Editing a minibinder against a sigma-70 region 2 domain

A tyrosine on one of the target's helices is the landmark of this site, with two binder phenylalanines against it. The target is an RNA polymerase sigma-70 region 2 domain-containing protein from Streptosporangiales, and the binder is a 65-residue minibinder with two helices. All structures and effects on binding here come from a computer model, not from measurement.

Target sequence: MSADMELCARLTAGDLDALADAYDEHGPHVYGVAAKITGSQQYAEEITQSVFVALWEQPLAYDPSLGSLRGWLVSRALHESALRSKVS

Starting binder: MTPLEILKELAKAELEGGPNSVSDETIDEFLDKYGDELFPEEFKEFDENHRKPFDLVRKRVLGLN

Here is the predicted structure of the unmutated complex.
């Protein structure tokens, strides 16, 4: 079982430490992408929070057979960042 | 294309096609190749302040907003 699959199993079981582990592991790239695209530390913080809340609320939306958890999280960060940049 | 230009094109593709419209493999390859070059200040900022944003995530997921 891959590390991403194990992490998702823990998230599905309601393990908040799994969310913290995912945040520590992937937070830098999520934050980095959001900050670079929006040019705003505030938006970067908000987008990072939104991405990890989404992971917690819908852990089964991530499909390990389709790719890495990092890719899934950063994909959402890219989407949210583009929305904020286009609107502004 | 510069790495920043590529990143912005990935974001545009995600906006147009929706979340996960760019493959996770493509995103991983980009991050592995260019992440250290693109985000050194942002990684430093995250490392110095990472607990604060997670505290807000934790409050949200526990229903403490």
């Amino acid at each position: 079982m891959s590390a991403d699959m194990e992490l998702c199993a823990r998230l599905t079981a309601g393990d908040l430490d799994a969310l913290a582990d995912a945040y520590d592991e992937h937070g830098p790239h999520v934050y980095g992408v959001a900050a670079k695209i929006t040019g705003s530390q505030q938006y970067a913080e908000e987008i990072t929070q939104s991405v990890f809340v989404a992971l917690w609320e819908q852990p089964l939306a991530y499909d390990p057979s389709l790719g890495s958890l990092r890719g899934w999280l950063v994909s959402r960060a890219l989407h949210e960042s583009a929305l904020r940049s286009k609107v502004s | 294309m510069t790495p920043l230009e590529i990143l912005k094109e990935l974001a545009k593709a995600e906006l147009e096609g929706g979340p996960n419209s760019v493959s996770d493999e493509t995103i991983d390859e980009f991050l592995d190749k260019y992440g250290d070059e693109l985000f050194p200040e942002e990684f430093k900022e995250f490392d110095e302040n990472h607990r604060k944003p997670f505290d807000l995530v934790r409050k949200r997921v526990l229903g403490l907003n």

The binder's first helix lies near target Ile37 and Leu78, while its long second helix runs past target Arg70, Tyr31 and the landmark Tyr23 toward Trp56. Each mutant is built on and compared with the baseline, the best design so far.

The first mutant combines G18H, L38R and L56N, and the predicted effect is strongly negative. In the second helix, binder Leu38 makes a backbone hydrogen bond with target Lys36, and binder Leu56 rests on target Gln49. Neither replacement holds a steady contact, nor does the new loop histidine. The whole pose shifts, and no single edit can be blamed.

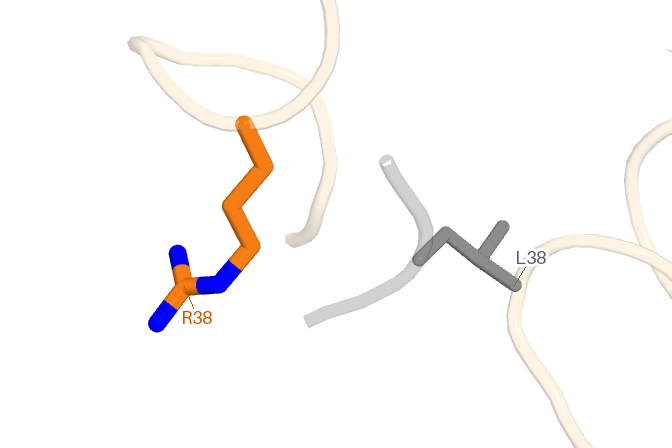
L38R, with the old binder laid onto the new pose, the old side chain gray and the new one orange; target residues, blue in close-ups, are too distant to appear here. Here and below, any dashes link polar atoms that lie close in one sampled model; only those that persist from model to model count as bonds in the text.

With A11M, E14R and L31F, the binder is less likely to bind, by the model. Its Met11 adds target Ala82, and its Phe31 trades target Arg70 for Val33. Binder Glu14 hydrogen-bonds to target Ser75 and lies against Leu78 and His79, whereas arginine only grazes Ser75. That loss is a plausible cause, though it is not isolated.

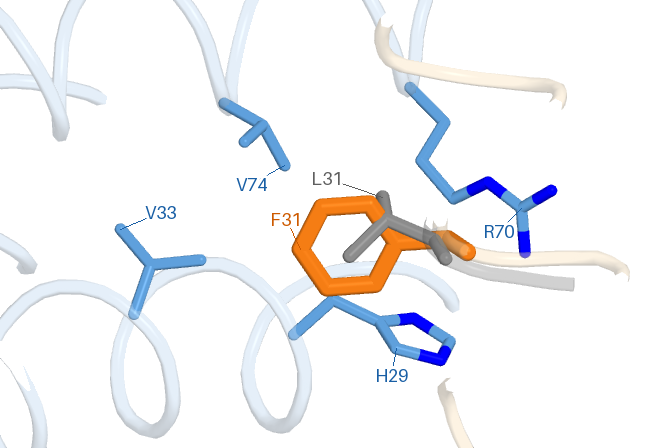
L31F beside target His29, Val33, Arg70 and Val74.

P53F leaves the prediction about level. This second-helix proline only brushes the target, while phenylalanine reaches target Tyr31 and Glu45. The gain may be offset by losses nearby: binder His50 gives up its backbone hydrogen bond with target Tyr23, and binder Val57 leaves target Phe52.

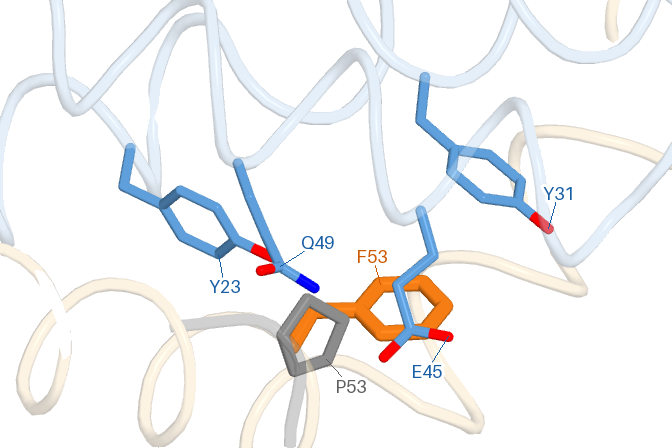
P53F with target Tyr23, Tyr31, Glu45 and Gln49.

For V57I, one turn further along, the predicted effect is neutral. Isoleucine, one carbon larger, keeps target Gln49 and Phe52 and adds Tyr23, but binder Phe54 loses its backbone hydrogen bond with that tyrosine. The starting design remains the baseline.

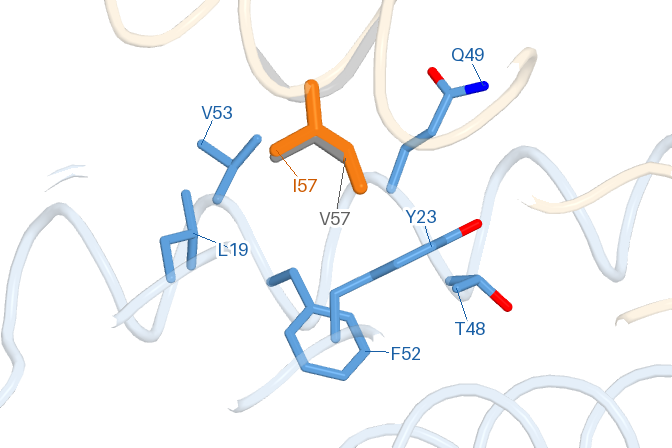
V57I among target residues including Tyr23, Gln49 and Phe52.

N20D, in the loop between the helices, has a positive predicted effect. Aspartate keeps the asparagine's backbone hydrogen bond with target Ser75 and adds a salt bridge to Arg76, which binder Pro19 now also touches. A negative charge beside the arginine, with almost no change in size, probably explains the gain. N20D joins the baseline.

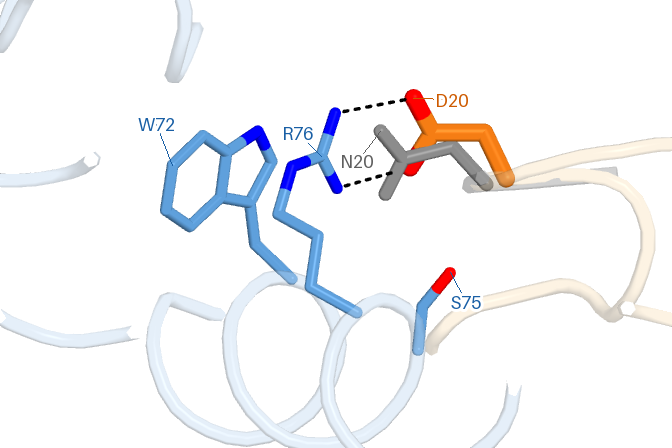
N20D beside target Trp72, Ser75 and Arg76.

Together, L31S, F39V and L64D make binding less likely, by the model. Binder Ser31 gains a hydrogen bond to target His29 but lacks the leucine's contact with Val74. Binder Phe39 spans target His29, Gly32, Val33 and Lys36, whereas valine meets only Pro28. Binder position 64 has no steady contact either way, so reduced hydrophobic packing at the other two positions is the likelier cause.

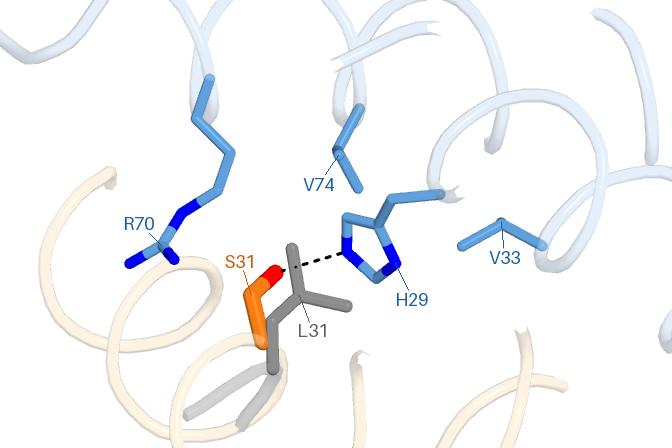
L31S with target His29, Val33, Arg70 and Val74.

The E45W mutant is about as likely to bind as the baseline, by the model. Tryptophan in the second helix still lies against target Tyr31 and Gln41 and reaches the target's own Glu45, but the hydrogen bond to Tyr31 disappears. Extra surface may roughly repay the lost polar bond.

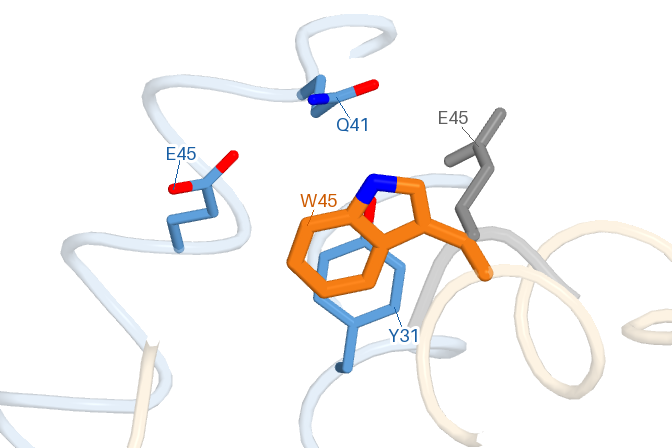
E45W beside target Tyr31, Gln41 and Glu45.

In the first helix, L7F has a negative predicted effect. The ring keeps the leucine's contacts with target Val33, Lys36 and Ile37 and adds Leu78. However, binder Leu10 comes off target Leu78, binder Ala11 comes off target Ile37, and binder Asp24 loses a hydrogen bond to target Ser68. The bulkier residue seems to fit at its neighbours' expense.

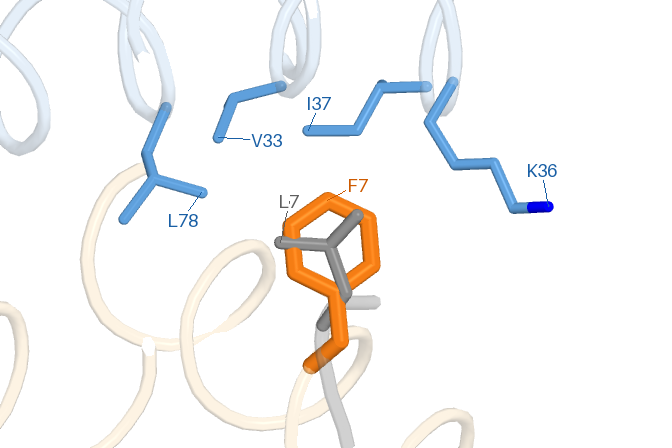
L7F among target Val33, Lys36, Ile37 and Leu78.

K12M makes little predicted difference. Lysine at this first-helix position only skims target Val87, and methionine settles against target Lys86. This contact, near the end of the target chain, may be too peripheral to matter.

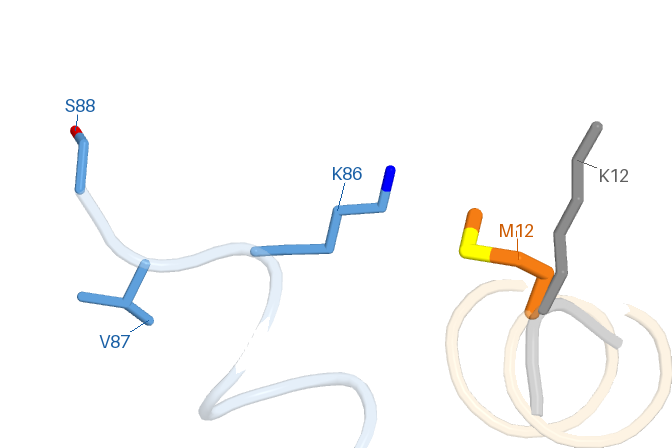
K12M near target Lys86, Val87 and Ser88.

The next mutant combines E45K, P53F and V57I, and the predicted effect is strongly positive. Binder Lys45 stays against target Tyr31, though it loses the hydrogen bond there and the contact with Gln41. Binder Phe53 adds target Tyr31 to the proline's current partners, Tyr23 and Glu45. Binder Ile57 keeps target Gln49 and exchanges Val53 for Tyr23 and Phe52. The unedited binder His50 now also leans on target Tyr23 and hydrogen-bonds to target Asp24.

P53F and V57I are each neutral alone on the starting design, and E45K has no separate test. The edits may cooperate around target Tyr23, or lysine may ease repulsion from target Glu45, but the credit cannot be divided. All three enter the baseline.

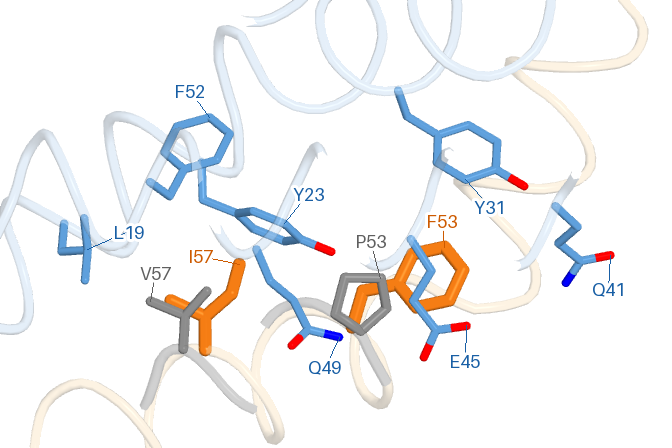
V57I and P53F with target residues including Tyr23, Tyr31, Glu45 and Phe52.

With K12T, the prediction hardly moves. Threonine gives up the lysine's faint touch on target Val87 and finds no steady partner, which again suggests that this binder position contributes little.

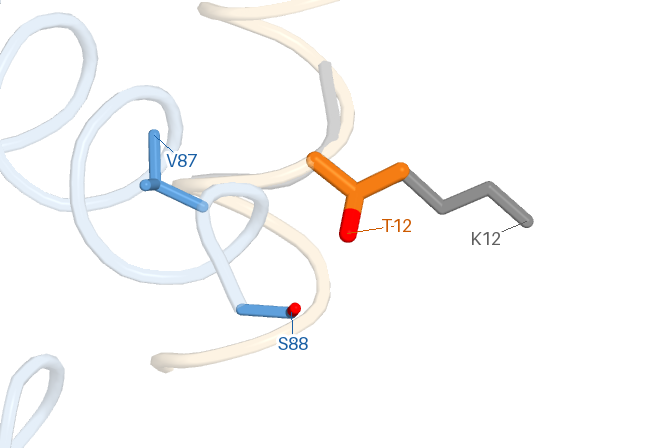
K12T near target Val87 and Ser88.

A mutant carrying H50K, F54V and V61I is less likely to bind, by the model. Binder Lys50 forms a salt bridge with target Asp24 but loses the backbone hydrogen bond with Tyr23. Binder Val54 keeps none of the phenylalanine's contacts with target Leu19, Ala20 and Tyr23. Binder Ile61 stays on target Trp56 and swaps Leu19 and Val53 for Leu16. The missing ring is a reasonable suspect, although any of the edits could contribute.

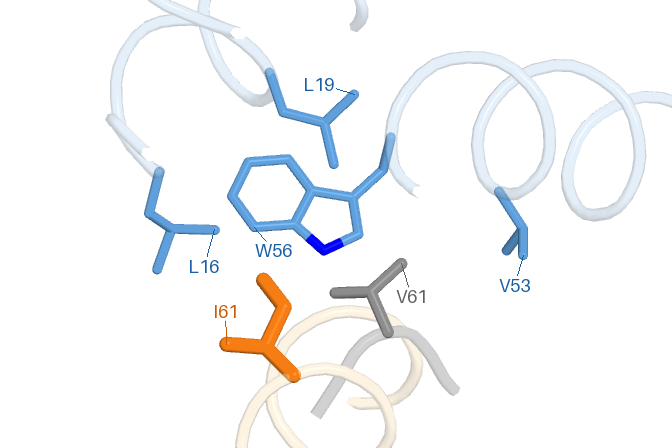
V61I among target Leu16, Leu19, Val53 and Trp56.

The combined predicted effect of D28A, D32S and L56I is neutral. Both binder salt bridges to target Arg70 vanish, as do hydrogen bonds to target Ser68. Binder Ile56 keeps the leucine's contact with target Gln49, to which binder Arg60 gains a hydrogen bond. The bridges may be worth little in competition with water, or new contacts may compensate.

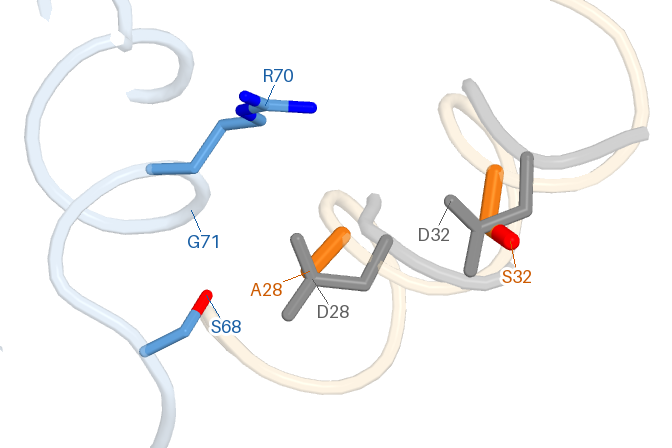
D28A and D32S beside target Ser68, Arg70 and Gly71.

H50P makes the binder far less likely to bind, by the model. Histidine offers packing and a backbone hydrogen bond at target Tyr23, plus a hydrogen bond to target Asp24, while proline scarcely reaches Tyr23. Proline also lacks the amide hydrogen that a helix uses, so strain in the second helix may add to the cost.

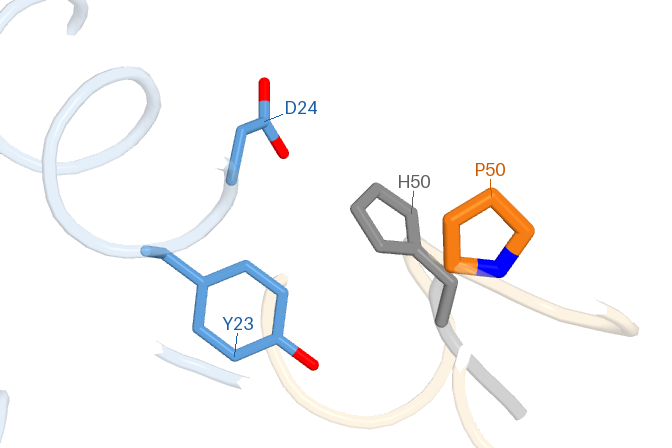
H50P with target Tyr23 and Asp24.

For F46L, the predicted effect is negative. Leucine still covers target Gly27, Pro28 and Tyr31 but falls short of Tyr23. Binder Phe53 also loses its contact with Tyr23, and binder Phe54 its backbone hydrogen bond there, which suggests that the ring helps seat this stretch of the second helix.

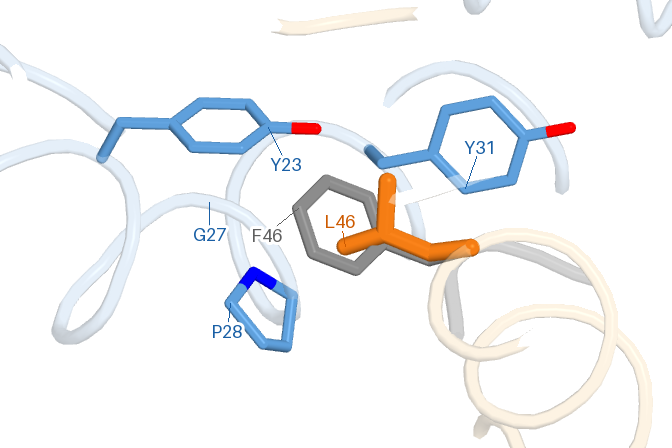
F46L among target Tyr23, Gly27, Pro28 and Tyr31.

D32Y, E42F and F54E together have a strongly negative predicted effect. Binder Tyr32 loses the salt bridge to target Arg70. Binder Phe42 keeps the glutamate's packing and touches target Lys36, whose salt bridge passes to binder Glu41. Binder Glu54 has no steady contact, and its charge probably suits target Leu19 and Ala20 poorly. Since an earlier mutant tolerates losing the Arg70 bridges, suspicion falls more on the other two edits, though neither is isolated.

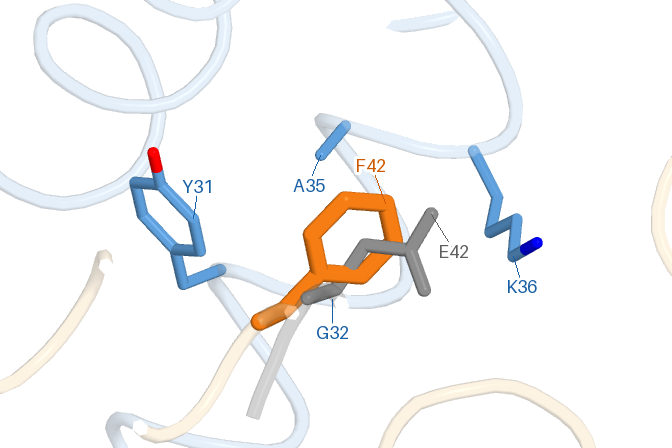
E42F beside target Tyr31, Gly32, Ala35 and Lys36.

The best design carries N20D, E45K, P53F and V57I. By the model, it is far more likely to bind than the start, and its interface is predicted with confidence.

Final binder: MTPLEILKELAKAELEGGPDSVSDETIDEFLDKYGDELFPEEFKKFDENHRKFFDLIRKRVLGLN

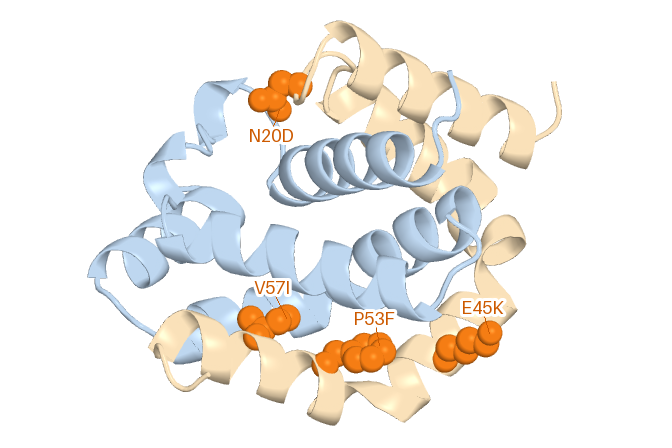
The final complex, with the target pale blue, the binder pale orange and the side chains changed by N20D, E45K, P53F and V57I as orange spheres.

The predictions favor a binder that surrounds target Tyr23 and Tyr31 with aromatic and hydrophobic side chains. On the binder, that means Phe46, a His50 able to hydrogen-bond to target Asp24, probably Phe54, and Lys45, Phe53 and Ile57 taken as a set. They also favor aspartate at binder position 20, facing target Arg76. Combined edits suggest, less firmly, keeping binder Glu14 against target Ser75 and large hydrophobic residues at binder positions 31 and 39.

Binder position 12 and the acidic pair facing target Arg70 appear more tolerant. The changes to avoid in the binder, by the model, are proline at position 50, a smaller side chain such as leucine at 46, phenylalanine at 7, and probably a small or charged residue at 54.